Side-chain swaps in a nanobody modelled against RaiR

The target was the transcriptional activator protein RaiR from Maritalea.

Target sequence: MSAVVALKKLSHLQNTPLEKFHSIDEAETCLNYWADCFEVRHMAYLATDLAEKNPKTACLVTTYPKKWVKRYLECDYVSIDPVIKLAREHTRPFYWSECASDDADIKEFFDDAKAHGLGEQGLTIPIHGAKADKAMFSVASDLGVDEWQGFCAQHMGNLILFSLQYHMATIDVRGALLNRPKLKYREVEILYWIAEGKTAWETSRILDISEKTVEHGLKQIRSKFNATNTTHAVSLAFRFGILH

Starting nanobody, numbered sequentially along the chain: QVQLVESGGGLVQPGGSLRLSCAASGSNFSDYIYGWYRQAPGKQRELVAHIAVAGRTRYADSVKGRFTISRDNAKNTVYLQMNSLKPEDTAVYYCNEKPRRYERGLLTREEGRDSWGQGTQVTVSS

Modelled complex:
Amino acid sequence: MSAVVALKKLSHLQNTPLEKFHSIDEAETCLNYWADCFEVRHMAYLATDLAEKNPKTACLVTTYPKKWVKRYLECDYVSIDPVIKLAREHTRPFYWSECASDDADIKEFFDDAKAHGLGEQGLTIPIHGAKADKAMFSVASDLGVDEWQGFCAQHMGNLILFSLQYHMATIDVRGALLNRPKLKYREVEILYWIAEGKTAWETSRILDISEKTVEHGLKQIRSKFNATNTTHAVSLAFRFGILH
Amino acid sequence: QVQLVESGGGLVQPGGSLRLSCAASGSNFSDYIYGWYRQAPGKQRELVAHIAVAGRTRYADSVKGRFTISRDNAKNTVYLQMNSLKPEDTAVYYCNEKPRRYERGLLTREEGRDSWGQGTQVTVSS
């Protein structure tokens, strides 16, 4: 994509803000499209609704290779990810090179990311929203250090603008993901079989528990969803992504 | 359902050692992150050590250099080797299984279990 085409698309973004996403698929499509427009290797968006030191959930939309996401999870990199740590402490964009250290865990993290296709360089834009909503927007590139710094100097304003518009466009989707009811493992199992069309008795036989236990679980599920009946709870569970 | 059974606790003098075991039932042992947690009376449960699917380990600052977490995938067992024990290490120790998942925009660090088991008591006193 030529620089002229990219500049025209960025100008359009300033005049016509992103519309709210209705699904994660729309958010992913948008992210892939704009990664191409900026001519960067990858983009990633990570959001939480709480300023908790160790949040249990986050909204992640990314163009990163699936093999990197899998590796990240398998190595539990979230526990040491220096980009996340620095994004919590800063309000300004920062290069990933500012996270470099002699710490063996941090060196391994960046080497592993590179080996799994993230690229040579990165920039992260912290987002601190007005209602304590926090996110970070990351951009990855194969450019060398000097070219990357030149690229970021040229495009910083537009990257910040896009990151802020993207954050606002996710408001409904990230809200649904981050505020979804928390079900116990057994409750998810019960709800799964009910959604497959099983009766409470059949579900009790499948799970090797009493029918009374299943009915109690369904009552708890309805309460957690504030649902009027079990059918309503099933519908909400699909909407919240608890069932698929 | 996965069942986690902790064992190996006991009474030990300061400076002593214990090895805790966590036996897991289930065919997918190697697919999960395991952690050791501890809870002293009147205090919140705290993470002691984690071991990731790929074998990477992390430790609480208070136990670094003294405790070692390991896993034996053939025996479906997680271990915590505790050396140079201090009175501050007195607690009930719990094993926990934690999936890390990413699906349809949702990243989870913890799904929780229905309940914690009974754990194993470690008491360090003179």

All structures and effects on binding described here were computed, and none was measured in an experiment.

The first step combined A52V+R101Q+L106M, and the modelled interface deteriorated sharply. In the starting binder, Ala52 of CDR2 rested against target Cys75. In CDR3, Arg101 only grazed target Leu73, while Leu106 lay against Thr57, Leu177 and Arg180. The variant could not be placed reliably on RaiR. A branched valine may have crowded Cys75, but no swap could be blamed individually, and the starting design remained the baseline.

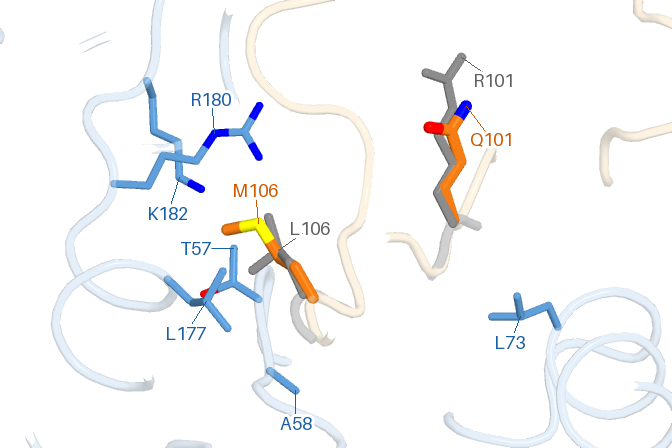
L106M and R101Q near target Thr57, Leu73, Leu177 and Arg180, with old side chains in gray, new ones in orange and target residues in blue. In every panel, a dashed line is a polar contact in that particular model; the text goes by what most predictions agree on, which may be fewer bonds.

D31L+P99R, in CDR1 and CDR3 respectively, was predicted to boost binding and became the baseline. Neither position held a lasting target contact before or after. Elsewhere, binder Arg109 gained a hydrogen bond to the backbone of target Asn54, and binder Asp114 formed a salt bridge with target Lys184. The benefit was probably indirect, perhaps because removing a rigid proline let CDR3 settle differently.

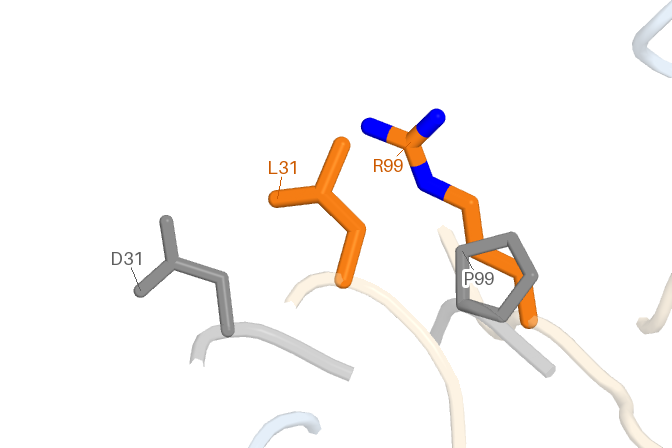
P99R and D31L, with no target residue close enough to be drawn.

With R56G+R104V, predicted binding diminished greatly. Binder Arg56, in CDR2, had lain along target Cys75 and Tyr77 and formed salt bridges with Asp105 and Glu108, whereas Arg104 of CDR3 merely brushed target Ile24, Asp25 and Leu177. No dependable binding arrangement emerged. Glycine offers neither reach nor charge to an acidic patch, making R56G the likelier cause, though it was not isolated. Both swaps were dropped.

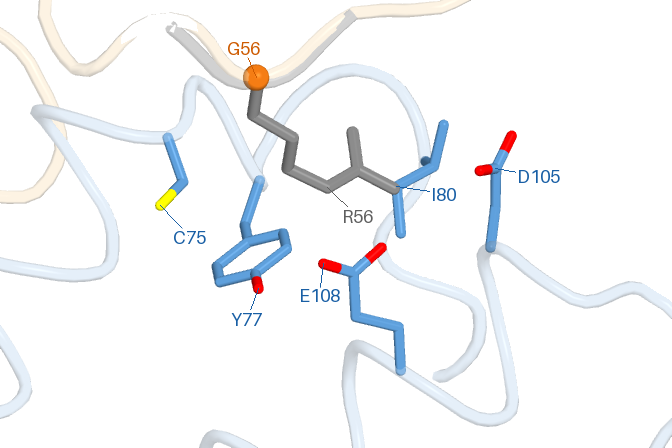
R56G laid onto the earlier design's pose, near target Cys75, Tyr77, Asp105 and Glu108.

The next step, R58K+R100G+G105L, caused a severe deterioration of the modelled interface and was discarded. Arg58 of CDR2 had touched target Ile80. In CDR3, Arg100 had hydrogen-bonded to target Asn54, paired with Asp76 and leaned on Val78, while Gly105 made a backbone hydrogen bond with Leu60, in a target strand. The variant's placement was too uncertain to read contacts. Losing the Arg100 side chain or adding bulk where the backbones met could each explain the result.

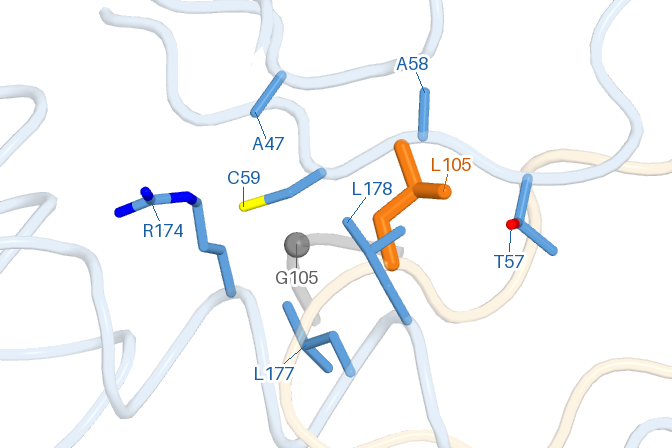
G105L laid onto the earlier design's pose, near target Thr57, Ala58, Cys59 and Leu177.

D114E, in CDR3, left predicted binding essentially unchanged and was not kept. The longer glutamate retained the charge but lost the salt bridge to target Lys184, and binder Leu106 slipped off target Thr57. Both contacts therefore appeared dispensable.

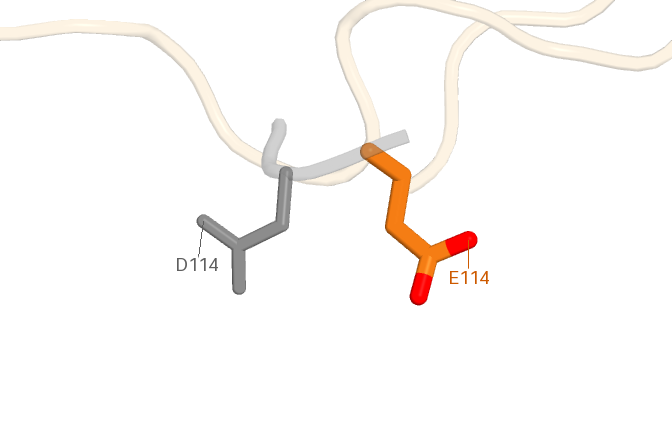
D114E with the old binder laid onto the new pose, and no target residue close enough to be drawn.

Y102L also made little difference to the modelled interface, so the baseline stood. This CDR3 tyrosine had covered target Leu60 and Val69 and hydrogen-bonded to the Leu60 backbone, whereas leucine kept only the nonpolar contact with Leu60. Binder Ala54 lost its hold on target Glu74, and binder Arg56 exchanged target Asp105 for Asp112 while approaching the like-charged Arg71. Binder Arg100 gained a hydrogen bond to the backbone of target Pro55. A smaller hydrophobic residue seemed adequate here, possibly helped by these adjustments.

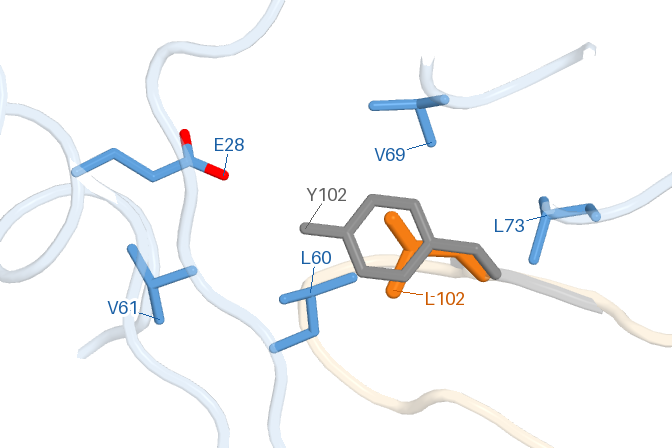
Y102L near target Leu60, Val69 and Leu73.

The modelled interface deteriorated steeply under R56Y+G105R, and the pair was rejected. Tyrosine could not reproduce the salt bridges from binder Arg56 to target Asp105 and Glu108, and arginine put a long side chain where binder Gly105 had approached the Leu60 backbone. With no trustworthy structure for the variant, either explanation remained possible.

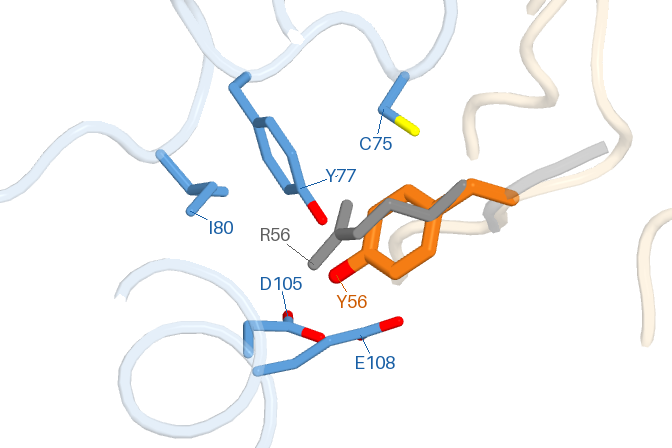
R56Y laid onto the earlier design's pose, near target Cys75, Tyr77, Asp105 and Glu108.

G26T+V53Y+R58Y was predicted to diminish binding and was set aside. In CDR1, Thr26 lacked the hydrogen bond that the glycine backbone had made to target Arg186. In CDR2, Tyr53 preserved valine's backbone bond and packing with target Glu74, while Tyr58 kept the Ile80 contact and added packing and a hydrogen bond at Cys75. The binder's Leu106 and Asp114 lost their contacts with target Thr57 and Lys184, as they had harmlessly with D114E. The contacts did not clearly account for the decline.

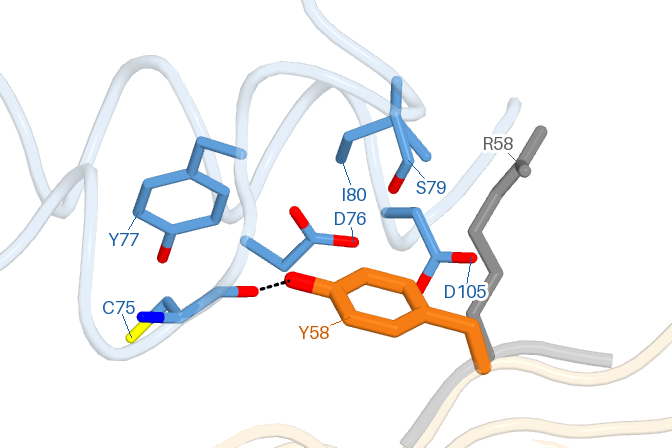
R58Y near target Cys75, Tyr77, Ser79 and Ile80.

For A54H+G105V, the prediction was a large loss of binding, and the baseline was retained. Binder Ala54 in CDR2 and Gly105 in CDR3 had made backbone hydrogen bonds with target Glu74 and Leu60, respectively. The variant found no convincing position on RaiR. Such bonds require close approach, which either larger side chain may have obstructed.

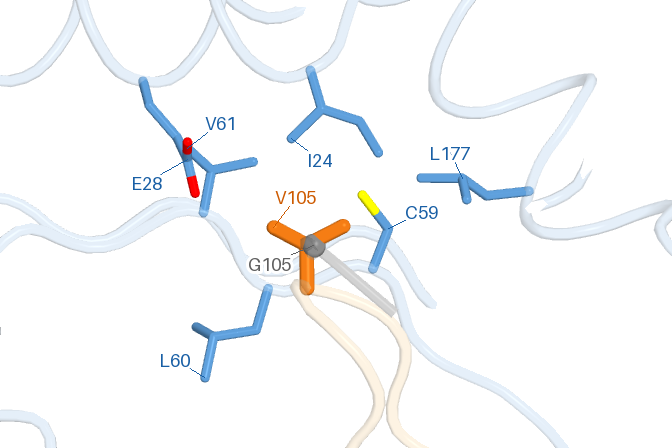
G105V near target Ile24, Cys59, Leu60 and Leu177.

Y32S+G112D made the modelled interface deteriorate and was not adopted. Serine removed the faint contact between Tyr32 of CDR1 and target Tyr185, while CDR3 position 112 had no stable partner as either residue. The bonds from binder Arg109 to the target Asn54 backbone and from binder Asp114 to target Lys184 both disappeared. Replacing a flexible glycine may have altered the loop, although the evidence was indirect.

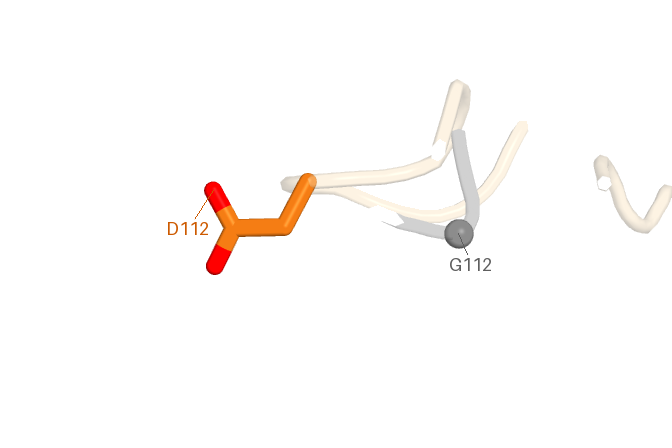
G112D with the old binder laid onto the new pose, and no target residue close enough to be drawn.

Three CDR3 swaps, R99E+Y102F+L106F, were together predicted to diminish binding drastically and were abandoned. Glu99 newly touched target Tyr185, Phe102 kept tyrosine's packing without its hydrogen bond to Leu60, and Phe106 met the same target residues as leucine had. Binder Leu107 also reached target Leu73. These modest changes explained little, especially as Y102L had shed the same hydrogen bond without cost. The charge reversal at position 99 and the added bulk at 106 remained suspects.

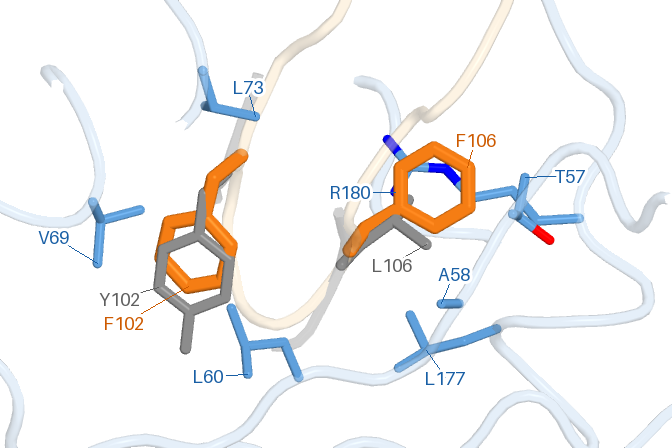
L106F and Y102F near target Thr57, Leu60, Val69, Leu177 and Arg180.

With R100W alone, the modelled interface improved, giving a new baseline. Arginine's salt bridge to target Asp76 and hydrogen bond to Asn54 gave way to a tryptophan that packed against Leu73 and Val78 and still hydrogen-bonded to Asp76. Binder Leu107 also gained contact with Leu73, while the dispensable contacts to target Thr57 and Lys184 lapsed. The indole probably suited this site because its broad face can cover nonpolar side chains while its NH serves the neighbouring acid.

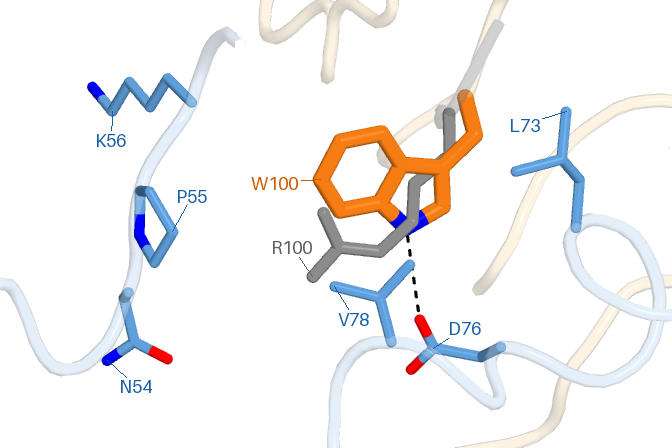
R100W near target Asn54, Leu73, Asp76 and Val78.

L107V+R109K, both in CDR3, had no appreciable effect on predicted binding and was not carried forward. Valine touched target Leu60 instead of Leu73, and lysine lacked arginine's hydrogen bond to Asn54, but their backbone bonds to target Ala58 and Lys56 persisted. In CDR2, Ala54 lost its bond to target Glu74, Arg58 gained one to Cys75, and Arg56 neared Arg71. The tolerance suggested that this CDR3 stretch bound largely through its main chain.

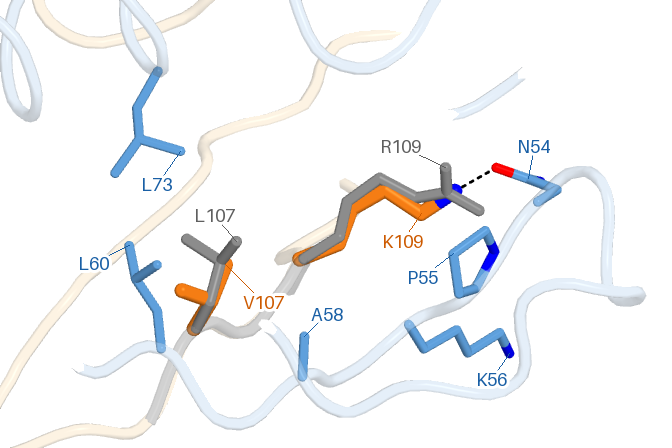
L107V and R109K near target Asn54, Lys56, Ala58, Leu60 and Leu73.

A52S+R58S+T108I was predicted to boost binding, and all three swaps entered the baseline. In CDR2, Ser52 kept alanine's contact with target Cys75 and added a hydrogen bond to the Glu74 backbone, while Ser58 gave up the contact with Ile80. In CDR3, Ile108 packed against target Thr57, which threonine had only skimmed. Binder Arg109 lost its bond to target Asn54. A small hydrogen-bond donor and extra nonpolar surface may both have helped, but their contributions could not be separated.

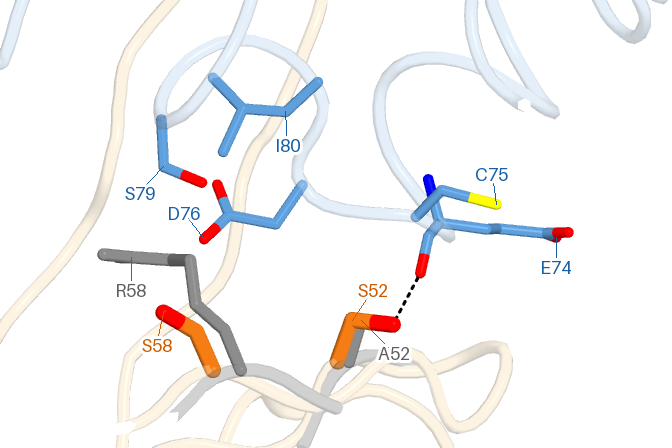
A52S and R58S near target Glu74, Cys75 and Ile80.

R56W on its own produced a large deterioration in the modelled interface and was rejected. In this baseline, binder Arg56 hydrogen-bonded to target Ser79 and the backbones of Cys75 and Asp76, and lay against Tyr77. Tryptophan packed against Cys75, Tyr77, Ile80, Asp105 and Glu108 and hydrogen-bonded to Glu108, while binder Arg109 regained its bond to target Asn54. Broader packing apparently could not replace a flexible, positive side chain with several donors, consistent with the earlier glycine and tyrosine variants.

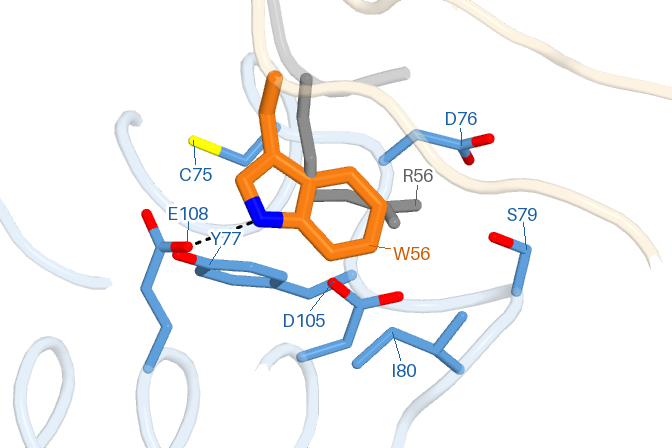
R56W near target Cys75, Asp76, Tyr77, Ser79, Asp105 and Glu108.

The best design carried D31L+A52S+R58S+P99R+R100W+T108I. Its modelled interface was far better than that of the start, although predicted with only moderate confidence.

Final nanobody: QVQLVESGGGLVQPGGSLRLSCAASGSNFSLYIYGWYRQAPGKQRELVAHISVAGRTSYADSVKGRFTISRDNAKNTVYLQMNSLKPEDTAVYYCNEKRWRYERGLLIREEGRDSWGQGTQVTVSS

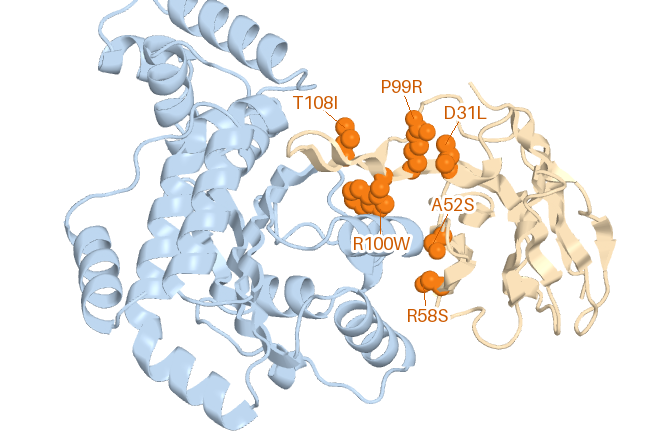
The final complex, with the target in pale blue, the binder in pale orange and side chains differing from the start as orange spheres.

Overall, the predictions favored a binder that gripped two stretches of RaiR backbone. CDR3 residues Gly105, Leu107 and Arg109 paired with target Leu60, Ala58 and Lys56, while CDR2 residues Ser52, Val53 and Ala54 bonded to target Glu74. Around these anchors, the preferred side chains were tryptophan at binder position 100 for the mixed Leu73, Asp76 and Val78 surface, arginine at 56 for the polar groups from Cys75 to Ser79, and hydrophobic residues at 102 and 108 for Leu60 and Thr57. Similar residues were tolerated at 107, 109 and 114.

The clearest change to avoid was replacing Arg56. Enlarging Gly105 or Ala54, or replacing Leu106, also accompanied large predicted losses, though always alongside other swaps. Extra contacts alone were no assurance of better predicted binding.